Trials of an antibody Fv against a DUF4224 domain-containing protein

The target was a DUF4224 domain-containing protein from Betaproteobacteria: MNPTLTASELEAITGYRTPSRQLQTLHDRGFTRAYRNRLGEVVLERPHYDAVCRGEYARTNQTRPTVNTTFLRRAA

The starting Fv, with its heavy chain (HC) and light chain (LC) each numbered sequentially: VH: EVQLVESGGGLVQPGGSLRLSCAASGFTSSTYIMHWVRQAPGKGLEWVASILSYSGSTSYADSVKGRFTISADTSKNTAYLQMNSLRAEDTAVYYCARLGRTPSSDSDRVHYPYYWGQGTLVTVSS VL: DIQMTQSPSSLSASVGDRVTITCRASQSIDPFFAWYQQKPGKAPKLLIYSASYLQSGVPSRFSGSRSGTDFTLTISSLQPEDFATYYCQQYYGAGFALTFGQGTKVEIK

Folding the sequences together gives this model.
Amino acid sequence: MNPTLTASELEAITGYRTPSRQLQTLHDRGFTRAYRNRLGEVVLERPHYDAVCRGEYARTNQTRPTVNTTFLRRAA
Amino acid sequence: EVQLVESGGGLVQPGGSLRLSCAASGFTSSTYIMHWVRQAPGKGLEWVASILSYSGSTSYADSVKGRFTISADTSKNTAYLQMNSLRAEDTAVYYCARLGRTPSSDSDRVHYPYYWGQGTLVTVSS
Amino acid sequence: DIQMTQSPSSLSASVGDRVTITCRASQSIDPFFAWYQQKPGKAPKLLIYSASYLQSGVPSRFSGSRSGTDFTLTISSLQPEDFATYYCQQYYGAGFALTFGQGTKVEIK
């Protein structure tokens, strides 16, 4: 079992061949640790995929303080 | 050419178990997503469960979590639905549905759900 | 999860009428949206995929469109064989919960 999802698996779960659209789909569906490597390929770690599918990983809208730097500076 | 065939339906008492099978033929991709969808008599379509064939990752509707288990044997091109602790509200025709790939050379989009089996009836009755 | 709100729940129309059925998704699902036709005793039959693409073998009187999260199935001139129940369905990020609209029963007057 590959440690990351294969290109064929990424196409199957996202419905897209284009890396930028694959990544957007993954982020929209809660795979917040998906990213593009230096070659522009989407990387999704299999443990992360499985955790999201089991409902064990936090959704993006609750785990990313993207619009307020105050969240980034809090001790708690 | 492409075909999905469900089997394993029948009459069972509440609290009983059944195992449904969905045999696929004519598909060329070994990486696929399989779904079980059910339809109670006179009612609409309700998604039950999904599996990604390669990894075995699964998702379930809240109404069946903890009672139903979806699985796949890719060497046999077959998906299964193990149904335990059956209730009267589980009475339905159970369809398997498999996402296909587009038949056109769409450079970006790769699939849509368009293959369905004929269904198998599960009746849960005392 | 992604909710699909389909309307109307039923309608009656005459042969030759233009029929419109709508679905609204609770979030963006890009074009990963399908329309199905189901006749009594049969499995659902795919009509439209990717919101607007006509499935092979489906008559050209069927068409689909998307505006944001609103999806529309149109039958330009209703035929007797179009008596059926129609369902919308999302498949965005396939492998997770699929959701269907509750269905629209189309009856011929």
């Amino acid at each position: 079992m590959n440690p990351t999802l294969t290109a064929s698996e990424l196409e199957a779960i996202t419905g897209y061949r284009t890396p930028s659209r694959q990544l957007q789909t993954l982020h929209d569906r809660g795979f917040t640790r998906a990213y593009r490597n230096r070659l522009g390929e989407v990387v999704l770690e299999r443990p992360h995929y499985d955790a999201v599918c089991r409902g064990e990983y936090a959704r993006t809208n609750q785990t990313r303080p993207t619009v307020n730097t105050t969240f980034l500076r809090r001790a708690a | 050419e492409v075909q999905l065939v469900e089997s394993g339906g029948g009459l069972v008492q509440p609290g009983g178990s059944l195992r449904l099978s969905c045999a696929a033929s004519g598909f060329t991709s070994s990486t696929y997503i399989m779904h079980w969808v059910r339809q109670a008599p006179g009612k609409g379509l309700e998604w039950v469960a999904s599996i990604l064939s390669y990894s075995g990752s699964t998702s379930y509707a809240d109404s069946v979590k903890g009672r139903f288990t979806i699985s796949a044997d890719t060497s046999k091109n077959t998906a299964y639905l193990q149904m335990n602790s059956l209730r009267a509200e589980d009475t339905a025709v159970y369809y398997c549905a498999r996402l296909g790939r587009t038949p056109s050379s769409d450079s970006d989009r790769v699939h849509y759900p368009y293959y369905w089996g004929q269904g198998t009836l599960v009746t849960v009755s005392s | 999860d992604i909710q699909m709100t389909q309307s109307p729940s039923s309608l009656s129309a005459s042969v030759g009428d233009r029929v419109t059925i709508t679905c609204r998704a609770s979030q963006s699902i890009d074009p990963f949206f399908a329309w199905y036709q189901q006749k009594p005793g049969k499995a659902p039959k795919l009509l439209i995929y990717s919101a607007s693409y006509l499935q092979s073998g489906v008559p050209s009187r069927f068409s689909g469109s998307r505006s944001g999260t609103d999806f529309t199935l149109t039958i330009s001139s209703l035929q007797p064989e179009d008596f059926a129940t129609y369902y919308c369905q999302q498949y965005y990020g396939a492998g997770f919960a699929l959701t269907f609209g509750q269905g629209t029963k189309v009856e011929i007057k």

All structures and binding outcomes here were predicted by computer, and none was measured.

Trial 1 combined HC I33->S, HC V110->L and HC H111->K, and predicted binding was reduced relative to the starting design, which served as the template. In that design, HC I33 in CDR-H1 lay against target I13. In CDR-H3, HC V110 touched target E11, G15 and R17 and formed a backbone hydrogen bond with G15, while HC H111 also rested on G15. The variant could not be placed reliably, so its contacts were unknown. Serine may have been too small and polar to cover an isoleucine, but any of the swaps could have been responsible.

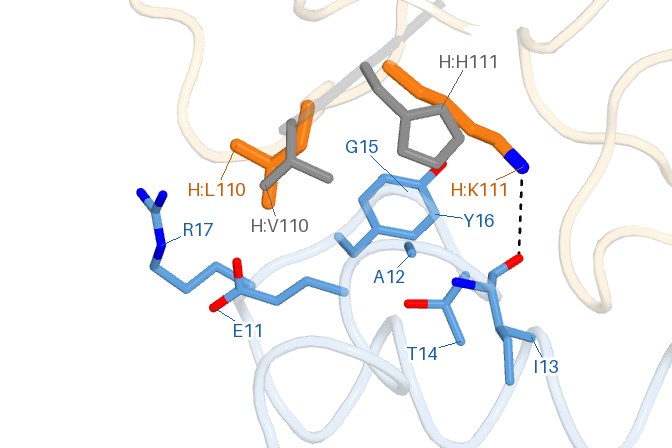
HC V110->L and HC H111->K are shown near target E11, G15 and R17, with old side chains gray, new ones orange and target residues blue. Only one of the repeated predictions is pictured each time, with dashes for its possible hydrogen bonds; a bond that most other predictions lack is treated as absent in the text.

Trial 2, with HC I33->V, HC L52->M and HC H111->S, came out behind in the prediction and gave no dependable binding geometry. In the template, HC L52 in CDR-H2 contacted target I13 and Y49, sharing a hydrophobic patch with HC I33. A shorter valine beside a more flexible methionine might have loosened that patch, although the loss of histidine next to target G15 was another possible cause.

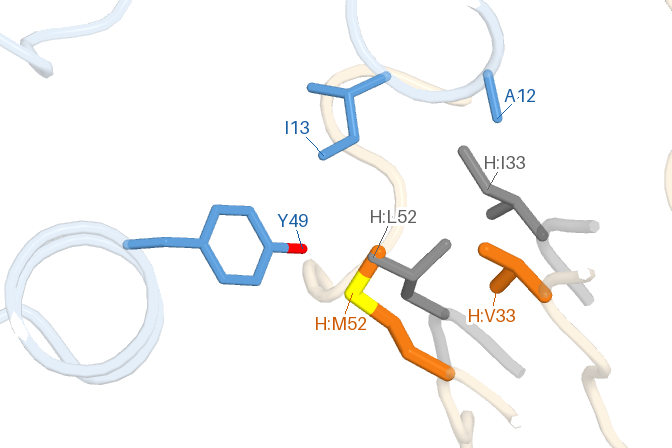
HC L52->M and HC I33->V are shown with target A12, I13 and Y49.

In trial 3, HC I33->R, HC L52->M and HC D106->Y were expected to reduce affinity. Again the placement was uncertain. Arginine put a charge where isoleucine had met target I13, and burying a charge is usually costly. Tyrosine removed a negative charge from CDR-H3, where HC D106 had hydrogen-bonded through the backbone to target R17. These effects could not be separated from that of the methionine.

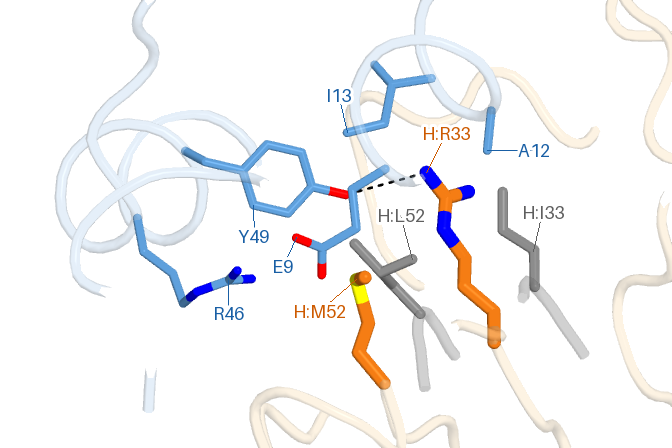
HC L52->M and HC I33->R are shown with target E9, A12, I13, R46 and Y49.

Trial 4 made the single swap HC T31->I, and predicted binding was essentially unchanged. Isoleucine sat against target S8 and E9 just as threonine had, and a hydrogen bond appeared between HC S55 and target R46. Both side chains branch at the beta carbon, which suggested that similar shape sufficed and the hydroxyl was dispensable. The template kept threonine.

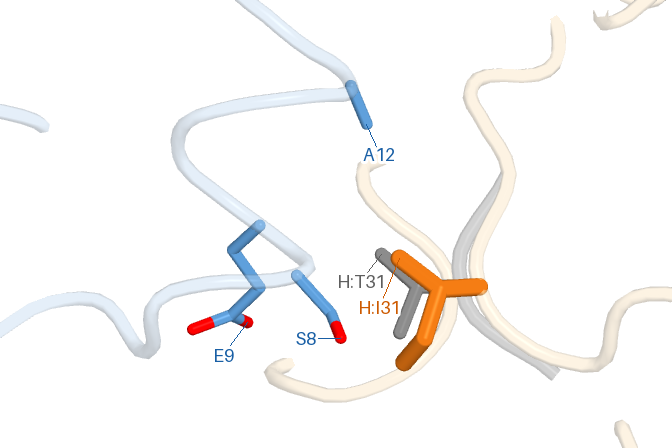
HC T31->I is shown beside target S8, E9 and A12.

With HC T31->R, HC R109->L and LC F96->Y in trial 5, the modelled interface deteriorated sharply. No trustworthy complex emerged. The swaps touched separate areas: HC T31 had lain on target S8 and E9, HC R109 on target Y16 with a backbone hydrogen bond to R17, and LC F96, in CDR-L3, on target R29, F31 and C53. Leucine removed a positive charge near target R21, but any benefit was hidden in the combination.

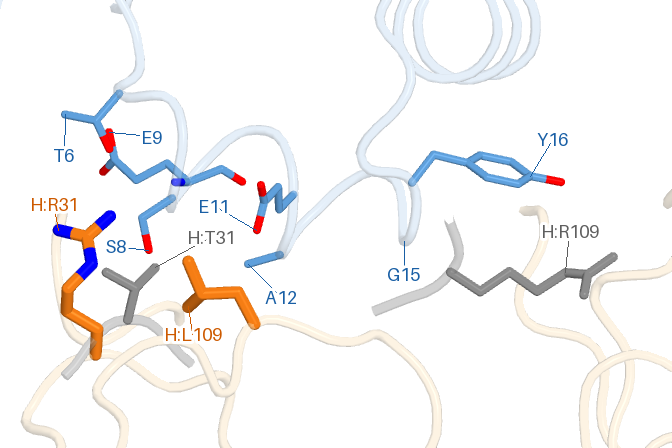
HC R109->L and HC T31->R are shown near target S8, E9 and Y16, with the variant laid onto the earlier design's pose.

Trial 6 tested HC R101->Y, which finished about level in the prediction and was not kept. This CDR-H3 arginine had formed a salt bridge with target E11 while sitting near the like-charged target R17. Tyrosine made no lasting contact, and the backbone hydrogen bonds from HC D106 and HC R109 to target R17 disappeared. Relief from repulsion may have offset the losses, or those interactions may have contributed little.

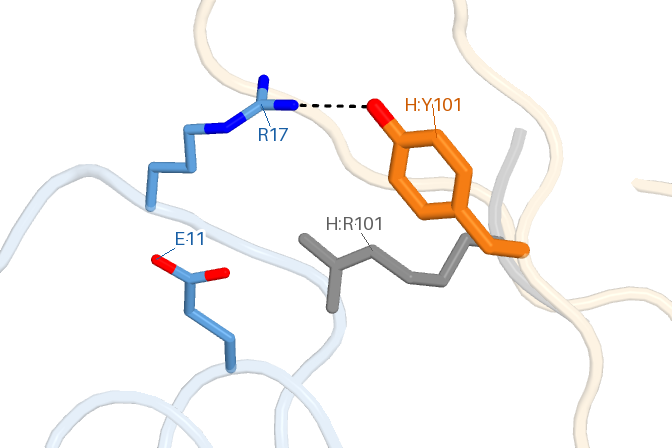
HC R101->Y is shown with target E11 and R17.

In trial 7, LC F96->V improved predicted binding, and the variant became the template. Phenylalanine had reached target R29, F31 and C53, whereas valine retained only R29. Lost contacts did not explain the gain. One possibility was that the ring had been too bulky, and a compact hydrophobic side chain let CDR-L3 settle more comfortably.

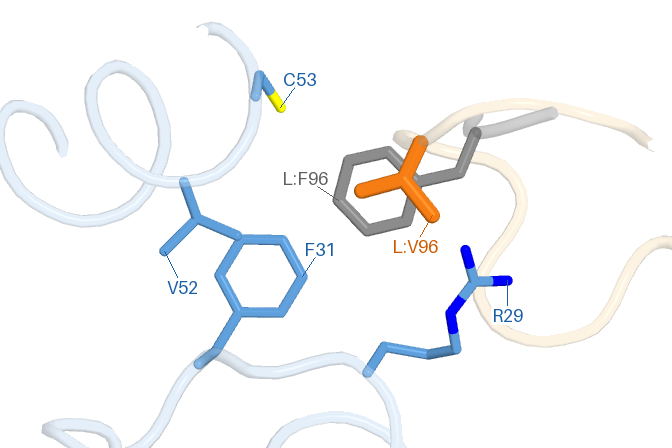
LC F96->V is shown with target R29, F31, V52 and C53.

Trial 8 introduced HC S55->T, HC S57->T and LC Y92->G, and came out far behind the new template in the prediction. The variant's position was unresolved. HC S55 had only grazed target E9 and R46, while HC S57 had touched target Y49 and hydrogen-bonded to D50. Threonine preserved both hydroxyls but added bulk. Glycine was the more drastic change, since LC Y92 had lain across target T25, D28 and R29 and hydrogen-bonded to D28. Losing that ring was a plausible cause, though it was not tested alone.

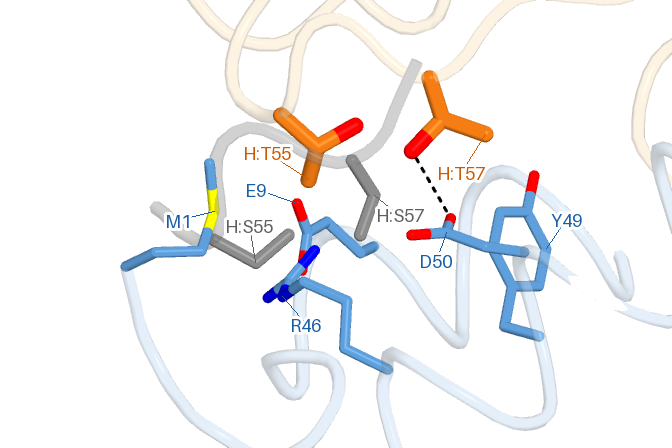
HC S57->T and HC S55->T are shown near target E9, R46, Y49 and D50.

Predicted binding was reduced in trial 9 by HC I33->L, HC S55->R and HC D108->Y. Leucine only brushed target A12 and I13, which isoleucine had covered, and arginine reached target M1. Tyrosine lay on target Y16 and T18 and kept the backbone pairing with R17, but lost aspartate's hydrogen bonds to T18. HC L52 gained contact with target L5 and I13, and HC S53 bonded to target E9, while HC Y54 left target E9 and HC V110 stopped resting on target G15. The new contacts apparently did not make up for those surrendered.

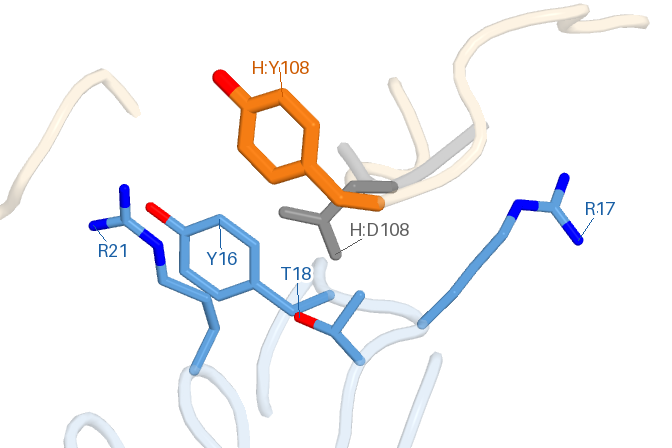
HC D108->Y is shown with target Y16, R17, T18 and R21.

Trial 10 brought together HC Y54->K, HC R109->P and HC Y112->R, and the modelled interface improved greatly. All three were carried into the template. Lysine gave up tyrosine's contact with target E9 and found no stable partner. Proline stayed against target Y16, as arginine had. HC R112 hydrogen-bonded to the backbone of target A12, where the tyrosine had merely skimmed E11 and G15.

The surrounding CDR-H3 contacts rearranged too. HC S105 and HC S107 gained backbone hydrogen bonds to target R17, and HC D108 settled against target Y16 while losing its backbone pairing with R17. HC V110 no longer rested on target G15, though their backbone bond survived. Proline may have stiffened the loop in a useful shape, and arginine is well suited to backbone carbonyls near a helix end, but no swap could be credited individually.

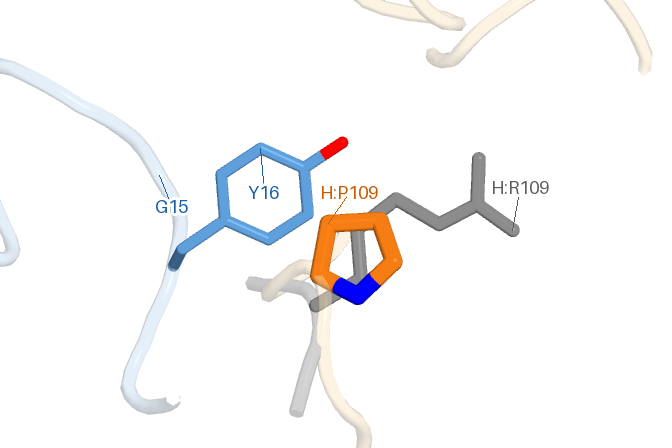
HC R109->P is shown beside target G15 and Y16.

The lone swap in trial 11, HC D108->W, was expected to reduce affinity severely. Aspartate had touched target Y16 and R17 and hydrogen-bonded to the backbone of R17 and T18 as well as to the T18 side chain. Tryptophan lay against target Y16 and R21 with none of those bonds. This loop therefore seemed to need a small hydrogen-bond acceptor more than a large ring, consistent with the tyrosine in trial 9.

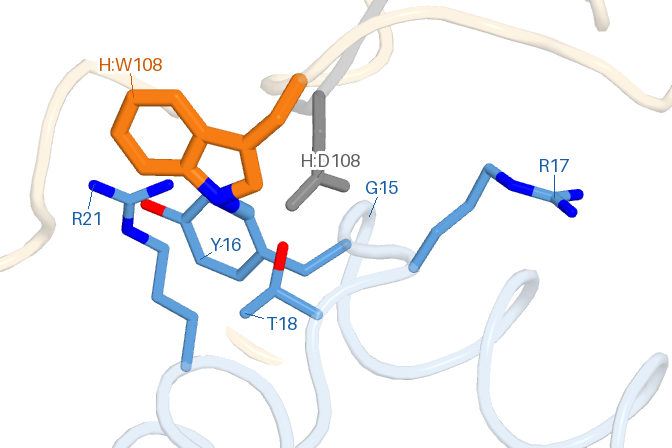
HC D108->W is shown with target Y16, R17, T18 and R21.

In trial 12, LC Q27->G, LC P31->A and LC G93->T greatly reduced predicted binding. The original residues had made only glancing contacts: LC Q27 with target D28, LC P31 with target Y16, and LC G93 with target I13, T25 and R29. Afterwards only threonine's light touch on R29 remained. LC V96 also lost target R29 and F31, both of which it contacted in this template, although HC L52 gained target I13. Glycine and proline strongly influence backbone shape, so the swaps may have distorted the LC loops.

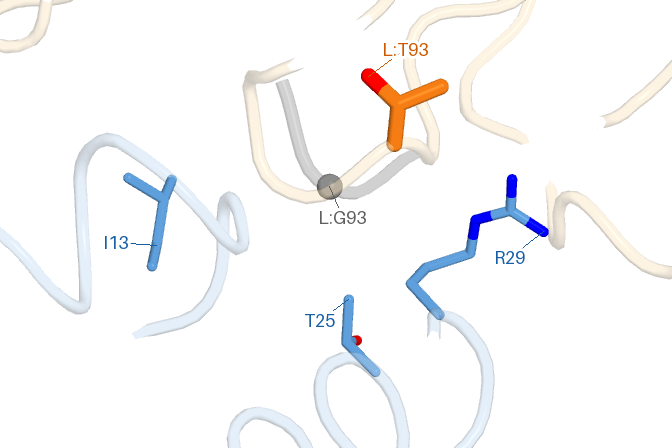
LC G93->T is shown with target I13, T25 and R29.

Trial 13, comprising HC S107->H, LC A94->V and LC V96->Y, fell far behind in the prediction. Histidine lost serine's backbone hydrogen bond to target R17, and LC V94 lost alanine's backbone pairing with target I13. Tyrosine contacted target C53 instead of R29 and F31. HC L52 again picked up target I13. Every swap added bulk, which may have pushed the backbones apart, and the result agreed with the preference for a small side chain at LC 96 in trial 7.

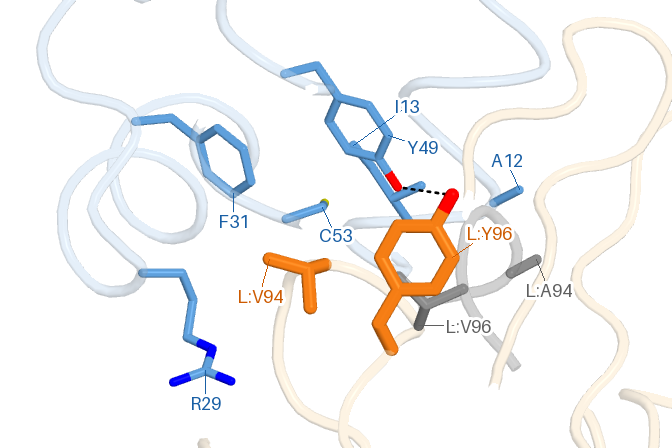
LC V96->Y and LC A94->V are shown near target I13, R29, F31 and C53.

For trial 14, HC I33->G alone caused a steep drop in predicted binding. The complex could no longer be modelled with confidence. Glycine removed the side chain that had covered target A12 and I13, probably leaving a gap and a looser backbone. This isolated the importance of a position also changed in trials 1, 2, 3 and 9.

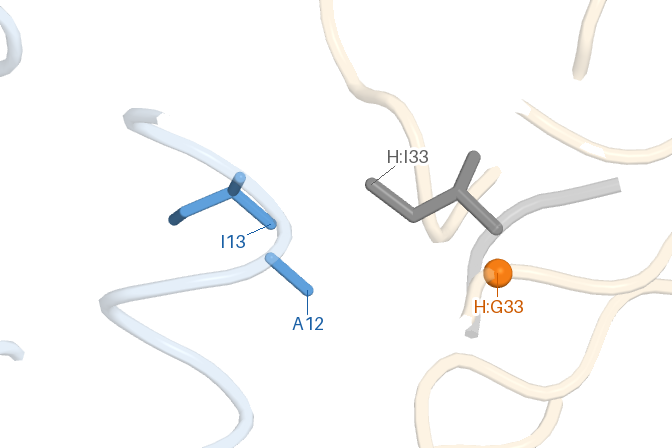
HC I33->G is shown beside target A12 and I13.

Trial 15 combined HC V110->L, LC F32->L and LC G93->Y, and the modelled interface deteriorated badly. The binder shifted on the target. HC L110 lost valine's contacts with target E11 and R17 and its backbone bond to G15. LC L32 met target R29, where phenylalanine had covered G15 and Y16, and LC Y93 reached target V52. New contacts formed with target S8, I13 and R46, while those from HC S59 to target C53, HC K65 to target R54 and HC S105 to target R17 vanished. Disturbing both chains' hold around target G15 may have allowed the shift, as may the added bulk at LC 93.

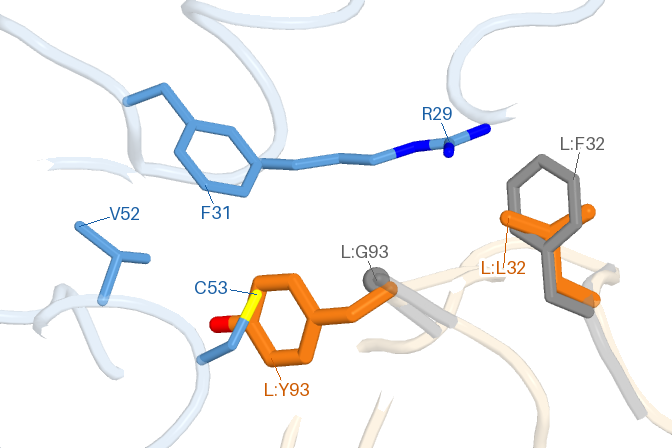
LC G93->Y and LC F32->L are shown with target R29, F31, V52 and C53, with the old binder laid onto the new pose.

The best design was the template from trial 10, carrying LC F96->V, HC Y54->K, HC R109->P and HC Y112->R. Its interface was modelled with confidence, and its predicted binding was far better than that of the starting design.

Its sequence was: VH: EVQLVESGGGLVQPGGSLRLSCAASGFTSSTYIMHWVRQAPGKGLEWVASILSKSGSTSYADSVKGRFTISADTSKNTAYLQMNSLRAEDTAVYYCARLGRTPSSDSDPVHRPYYWGQGTLVTVSS VL: DIQMTQSPSSLSASVGDRVTITCRASQSIDPFFAWYQQKPGKAPKLLIYSASYLQSGVPSRFSGSRSGTDFTLTISSLQPEDFATYYCQQYYGAGVALTFGQGTKVEIK

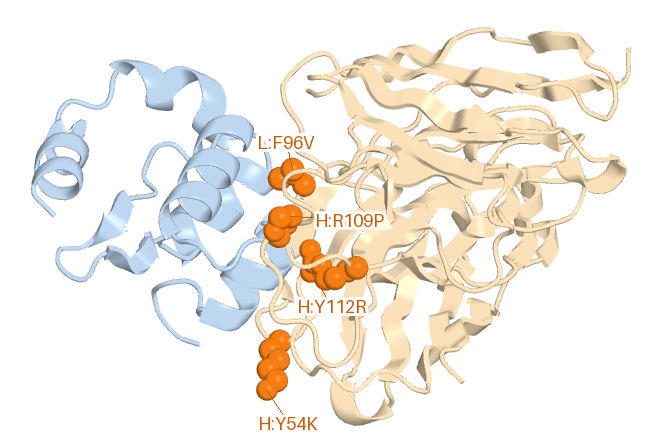
The whole final complex is shown with the target pale blue, the binder pale orange and the side chains that differ from the start as orange spheres.

The predictions favored a binder that gripped the target from A12 through T18. The clearest needs were a hydrophobic side chain at HC 33, with isoleucine the best tried, against target A12 and I13, and a small acceptor, aspartate, at HC 108 facing target R17 and T18. Compact residues at HC 110 and LC 94 accompanied backbone pairing with target G15 and I13, and LC F32 covered target G15 and Y16. HC K54, HC P109 and HC R112 were favored as a set.

Around target T25 to F31, the predictions favored valine over phenylalanine at LC 96 and, on less direct evidence, tyrosine at LC 92 and glycine at LC 93. HC L52 and HC S57 supplied a hydrophobic contact with target Y49 and a hydrogen bond to target D50. HC 31 and HC 101 each tolerated a swap. The changes to avoid, as modelled, were stripping the side chain from HC 33, placing a ring at HC 108, and adding bulk in CDR-H3 or CDR-L3 where the backbone already bonded to the target.